Nanobody variants against an RNA-binding protein from Bacteroidota

The target is an RNA-binding protein from Bacteroidota, or possibly one domain of it: MAQYSLGAAIQEFLKSSRIRGDIQALQIEQVWAQLMGKTIAKYTERIHIINGTLFITTNVAPLKQELLYQKETIKLRVNEALGKKEIKEVVIQ

The starting nanobody, numbered sequentially along its chain: QLQLVESGGGLVQAGGSMRLSCAASRNVFANHVGWHRQAPGKQRELVAKILIGNTFYADSVKGRFTISRDNTKNTVYLQMNSLKVEDTAVYYCAARYLFEDKEYWGQGTQVTVSS

Predicted starting complex, target first:
Amino acid sequence: MAQYSLGAAIQEFLKSSRIRGDIQALQIEQVWAQLMGKTIAKYTERIHIINGTLFITTNVAPLKQELLYQKETIKLRVNEALGKKEIKEVVIQ
Amino acid sequence: QLQLVESGGGLVQAGGSMRLSCAASRNVFANHVGWHRQAPGKQRELVAKILIGNTFYADSVKGRFTISRDNTKNTVYLQMNSLKVEDTAVYYCAARYLFEDKEYWGQGTQVTVSS
């Protein structure tokens, strides 16, 4: 009885954490498109946050270089748009 | 500081063609780059702009003008075909970084279309 209750609580926690992660992923994609516009968002292959690090992936080398120049500005603007200081580091891949 | 230098202007007969070049001091492929023009006594107007693979043209030049670039030379071009007397203007190259409001402008190059 208690063993099933603990297992169910763990499963519900994992499900809730996954749903929260999916919402955060959608939020960062929307924030990115809002900050950068449709064209830059189109050429951004992936954007996600892991443990306070914002990962931005693009296959367009000149865009990658421009984003590298602007890493601190990206951090500031994304945190401002999120309404909290969530991003501590930006990585351009 | 981004520097832009236009070239390729001059005198051309109506119906002719001309290509303008905008040499940038650094790669601007992932920045907003546009061509503007200003005829004497008129307001400056956007003619065409490019960002990566996306382009925009003013209605007055659609089908006649093509904006393009050479990624290896930090150069943006404006190909102008079927030129008209009303295309006579000083043509300016302008660019804006992705996160900035400030625009960087070239000195302009004169295009004169004679009938």
């Amino acid at each position: 009885m208690a063993q099933y209750s603990l297992g169910a609580a763990i499963q519900e926690f994992l499900k809730s954490s996954r749903i929260r992660g999916d919402i955060q992923a959608l939020q960062i994609e929307q924030v990115w498109a809002q900050l950068m516009g449709k064209t830059i968002a189109k050429y951004t292959e992936r954007i996600h946050i892991i443990n306070g690090t914002l990962f931005i992936t693009t296959n367009v080398a000149p865009l990658k270089q421009e984003l590298l120049y602007q890493k601190e500005t990206i951090k500031l603007r994304v945190n401002e748009a999120l309404g909290k200081k969530e991003i501590k580091e930006v990585v351009i891949q | 500081q981004l520097q832009l230098v236009e070239s390729g202007g001059g005198l051309v007969q109506a119906g002719g063609s001309m290509r303008l070049s905008c040499a940038a001091s650094r790669n601007v492929f992932a920045n907003h780059v546009g061509w503007h023009r200003q005829a004497p006594g008129k307001q400056r107007e956007l003619v065409a702009k490019i960002l990566i693979g996306n382009t925009f043209y003013a209605d007055s030049v659609k089908g006649r003008f093509t904006i393009s670039r050479d990624n290896t030379k930090n150069t943006v071009y404006l190909q102008m075909n079927s030129l008209k007397v009303e295309d006579t203007a000083v043509y300016y190259c302008a660019a804006r970084y992705l996160f900035e409001d400030k625009e960087y402008w070239g000195q302009g190059t004169q295009v004169t279309v004679s009938s």

Every structure and binding outcome described here is a computational prediction, not a measurement.

Problem: What does R26K do in the nanobody's CDR1 loop?

Solution: R26K is predicted to weaken binding. Arginine forms a salt bridge with target E66 and rests against target Y69, while the lysine variant has no reliable binding pose. Both are positively charged, so arginine's reach or flat guanidinium group probably matters.

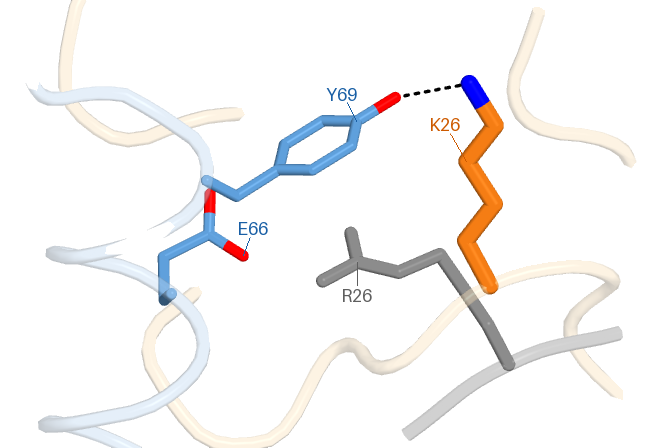
R26K near target E66 and Y69, with the old side chain gray, the new one orange and target residues blue. Each close-up shows one of several predicted models, with close polar atoms joined by dashes; a bond that most other predictions lack is treated as absent in the text.

Problem: How does the aromatic edit N54Y fare in CDR2?

Solution: N54Y is predicted to be neutral and is not kept. Asparagine and tyrosine both lie against target T39, and the larger ring finds no additional partner.

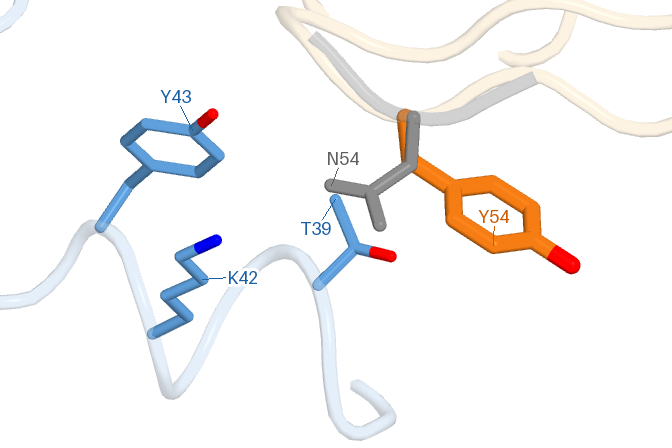
N54Y with target T39, K42 and Y43.

Problem: What happens when A30N puts an amide into CDR1?

Solution: A30N is expected to reduce affinity. Alanine's methyl group sits against target L63, and the variant cannot be placed with confidence. A larger, polar group may suit this hydrophobic spot poorly.

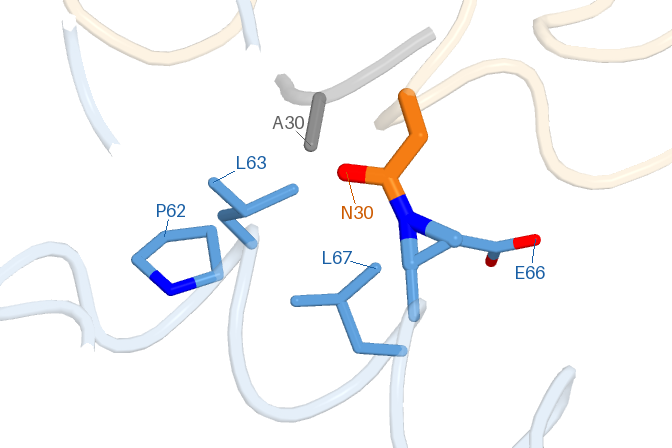
A30N among target P62, L63, E66 and L67.

Problem: What is the effect of N31Y, one position along?

Solution: N31Y is predicted to be deleterious. The asparagine only grazes target E66, and the tyrosine variant's pose is uncertain. So faint a contact does not explain the result.

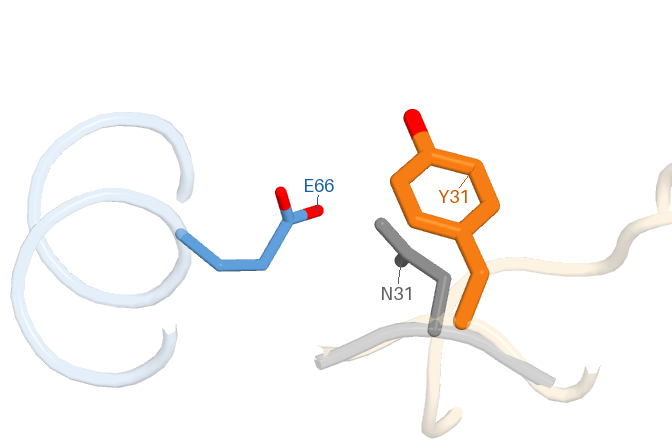
N31Y overlaid on the earlier design's pose, beside target E66.

Problem: How does CDR3 respond to L98Q?

Solution: Binding is predicted to weaken with L98Q. Leucine nestles against target M36, I40 and E66, whereas glutamine yields no dependable complex. Its amide is probably a poor match for the nonpolar methionine and isoleucine.

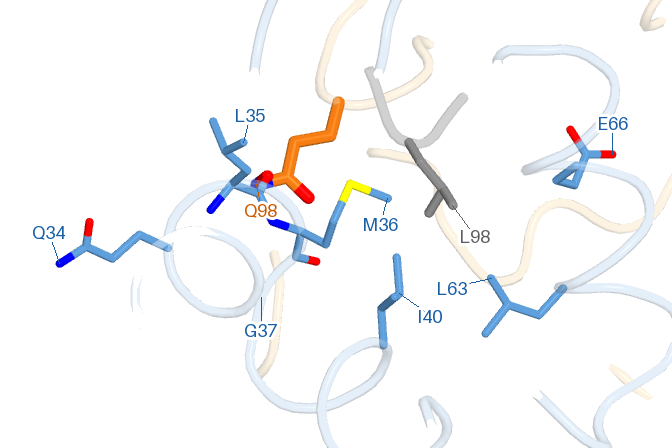
L98Q with nearby target residues, including M36, I40 and E66.

Problem: What comes of adding a side chain to CDR2 with G53L?

Solution: G53L is expected to reduce affinity. Glycine just brushes target Y43, and with leucine the binding mode is unclear. Crowding or a changed loop shape could be responsible, but the contacts do not settle it.

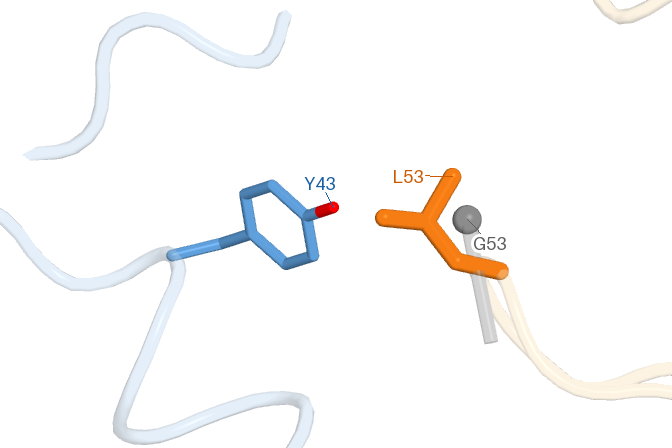
G53L beside target Y43.

Problem: What does the branched side chain of N27V do in CDR1?

Solution: N27V is predicted to be deleterious. Asparagine makes only marginal contact with target P62, yet the valine variant lacks a convincing pose. The cause may lie in the loop's own conformation.

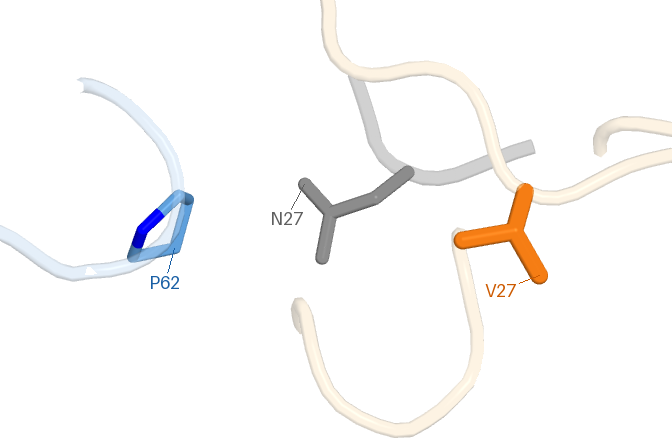
N27V overlaid on the earlier design's pose, beside target P62.

Problem: How does L51T affect CDR2?

Solution: L51T is predicted to weaken binding. Leucine covers target T39 and I40, and the variant has no well-defined placement. Threonine, shorter and more polar, probably covers this helical surface less well.

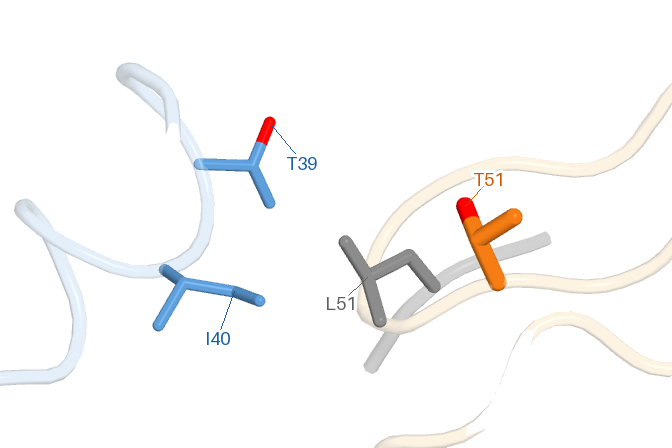
L51T with target T39 and I40.

Problem: What if A30K brings a positive charge into CDR1?

Solution: Affinity is expected to fall with A30K. Alanine's contact with target L63 gives way to an uncertain complex, as it does with asparagine. Together, these edits suggest that the position prefers something small and nonpolar.

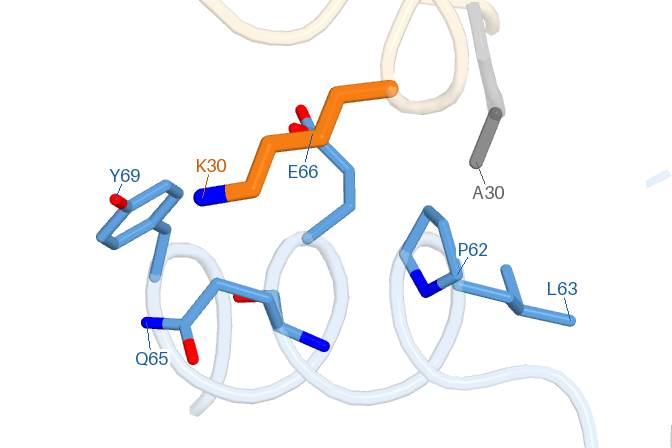
A30K overlaid on the earlier design's pose, near target P62, L63 and E66.

Problem: What follows when N54D turns a CDR2 amide into an acid?

Solution: N54D is expected to enhance affinity, and this variant replaces the start as the best design so far. Aspartate keeps the packing against target T39, adds a hydrogen bond to it and forms a salt bridge with target K42. The side chain hardly changes size, so its charge is the likely reason.

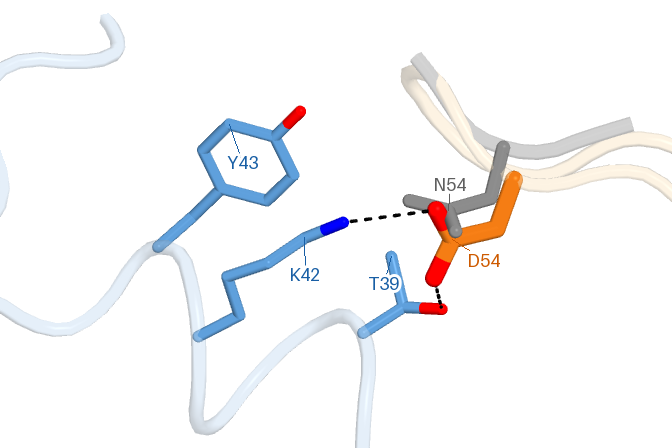
N54D with target T39, K42 and Y43.

Problem: With binder D54 in place, what does N31W do?

Solution: N31W is predicted to be beneficial and is carried forward. In the best design so far, N31 hydrogen-bonds to target E66, which the tryptophan only skims. Elsewhere, binder Y97 gains a hydrogen bond to target E66 and packing against E66 and Q70, while binder L98 loses contact with target I40. The benefit may therefore be indirect. Aromatic character alone seems insufficient, given how tyrosine fares here in the starting design.

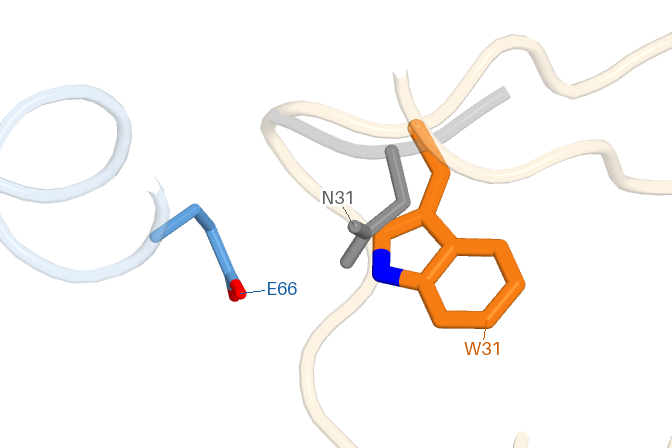
N31W beside target E66.

Problem: How does I52H play out in CDR2?

Solution: I52H is predicted to weaken binding sharply. Isoleucine now lies against target Y43 and L63, and no trustworthy pose emerges with histidine. A flat, polar ring probably cannot replace this aliphatic packing.

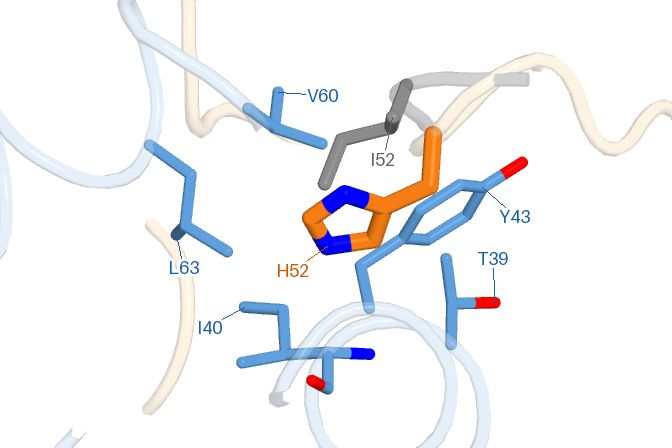
I52H overlaid on the earlier design's pose, with target residues including Y43 and L63.

Problem: What does L51T do in a binder that carries W31 and D54?

Solution: Here L51T is predicted to be strongly deleterious. Leucine still rests on target T39 and I40, and threonine again leaves the pose in doubt. A loss in both backgrounds supports the case for a sizeable hydrophobic side chain.

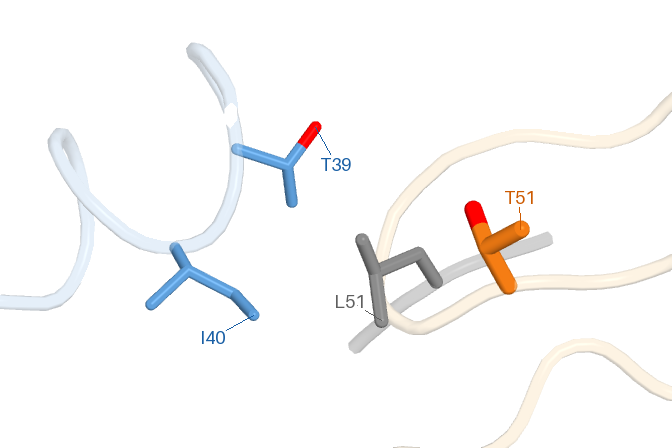
L51T near target T39 and I40.

Problem: What is the effect of D54Y on the best design so far?

Solution: D54Y is expected to reduce affinity greatly. It removes the carboxylate that hydrogen-bonds to target T39 and pairs with target K42, and the variant cannot be positioned reliably. Tyrosine is predicted to be neutral as a replacement for asparagine, but here there appears to be more to lose.

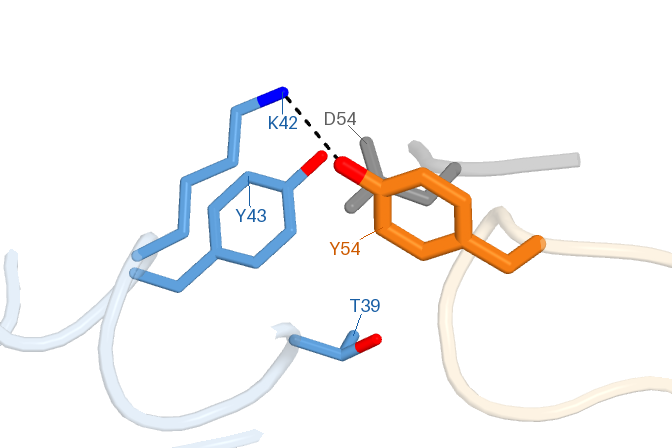
D54Y with target T39, K42 and Y43.

Problem: What happens when Y97R trades a ring for a charge in CDR3?

Solution: Y97R is predicted to strengthen binding and is kept. Tyrosine packs against and hydrogen-bonds to target E66 and Q70; arginine instead forms a salt bridge with E66 and leans on target Y69. Binder A30 also gains contact with target P62 and E66, and binder W31 gains a hydrogen bond to E66, while binder F99 loses contact with target L35. The charge pair and the closer CDR1 fit may both contribute.

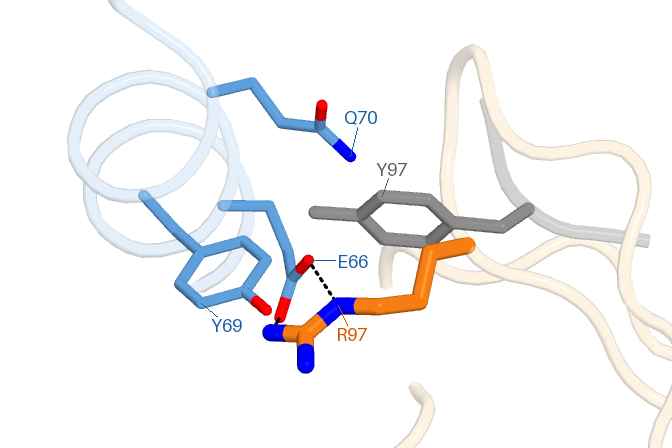
Y97R among target E66, Y69 and Q70.

Problem: How does the aliphatic edit F99L fare in CDR3?

Solution: F99L is expected to enhance affinity and joins the best design so far. Both side chains touch target M36, Q70 and T73. Leucine gives up packing against target I74 and R77, but reaches target L35 and makes a backbone hydrogen bond to R77. Binder E100 also gains a hydrogen bond to target Q70, suggesting that the smaller side chain lets the loop settle more favorably.

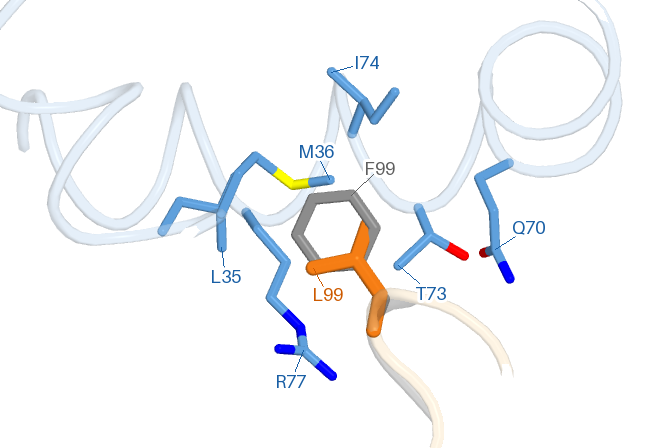
F99L with target L35, M36, Q70, T73, I74 and R77.

Problem: What does another acid in CDR2, G53D, do?

Solution: G53D is predicted to be neutral, so glycine stays. Either residue makes only glancing contact with target Y43. Glycine thus seems dispensable in this background, and the earlier leucine result may reflect that particular side chain or the design it sits in.

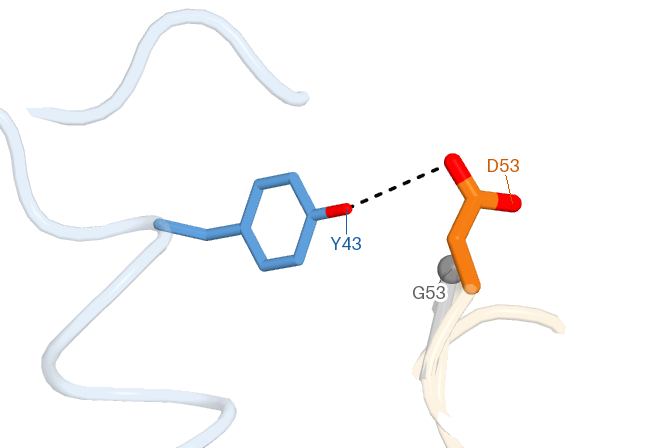
G53D beside target Y43.

The best design overall carries N31W, N54D, Y97R and F99L. It is predicted to bind far better than the start, with a confidently modelled interface.

Its sequence is: QLQLVESGGGLVQAGGSMRLSCAASRNVFAWHVGWHRQAPGKQRELVAKILIGDTFYADSVKGRFTISRDNTKNTVYLQMNSLKVEDTAVYYCAARRLLEDKEYWGQGTQVTVSS

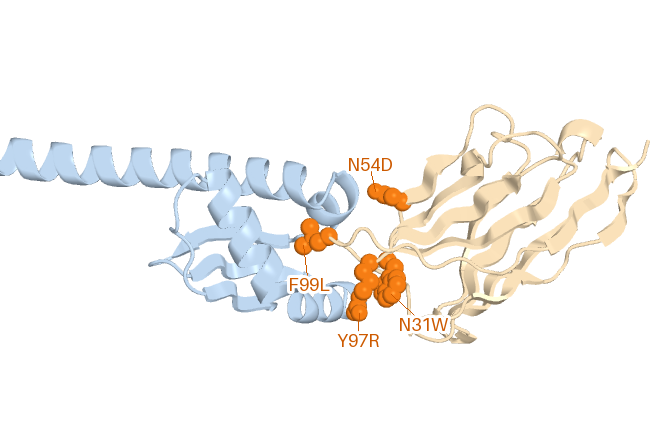
The whole final complex, with the target pale blue, the binder pale orange and the side chains that differ from the start as orange spheres.

Against this target, the predictions favor hydrophobic packing on a mostly helical surface, supported by well-placed charges. Binder L51 covers target T39 and I40, binder I52 meets target Y43 and L63, and binder L98 lies on target M36 and I40. Leucine is preferred to phenylalanine at binder position 99, beside target L35 and M36. In CDR1, the small A30 fits against target P62, L63 and E66, while binder F29, which no trial varies, rests on target V60 and P62.

The favored charges are an aspartate at binder position 54, facing target K42, and arginines at binder positions 26 and 97, both paired with target E66. Tryptophan at binder position 31 hydrogen-bonds to that same glutamate. The predictions argue against polar replacements at binder positions 51, 52 and 98 and larger polar residues at 30. They also disfavor tyrosine in place of D54 and, at least in the starting nanobody, lysine at 26, valine at 27, tyrosine at 31 and leucine at 53.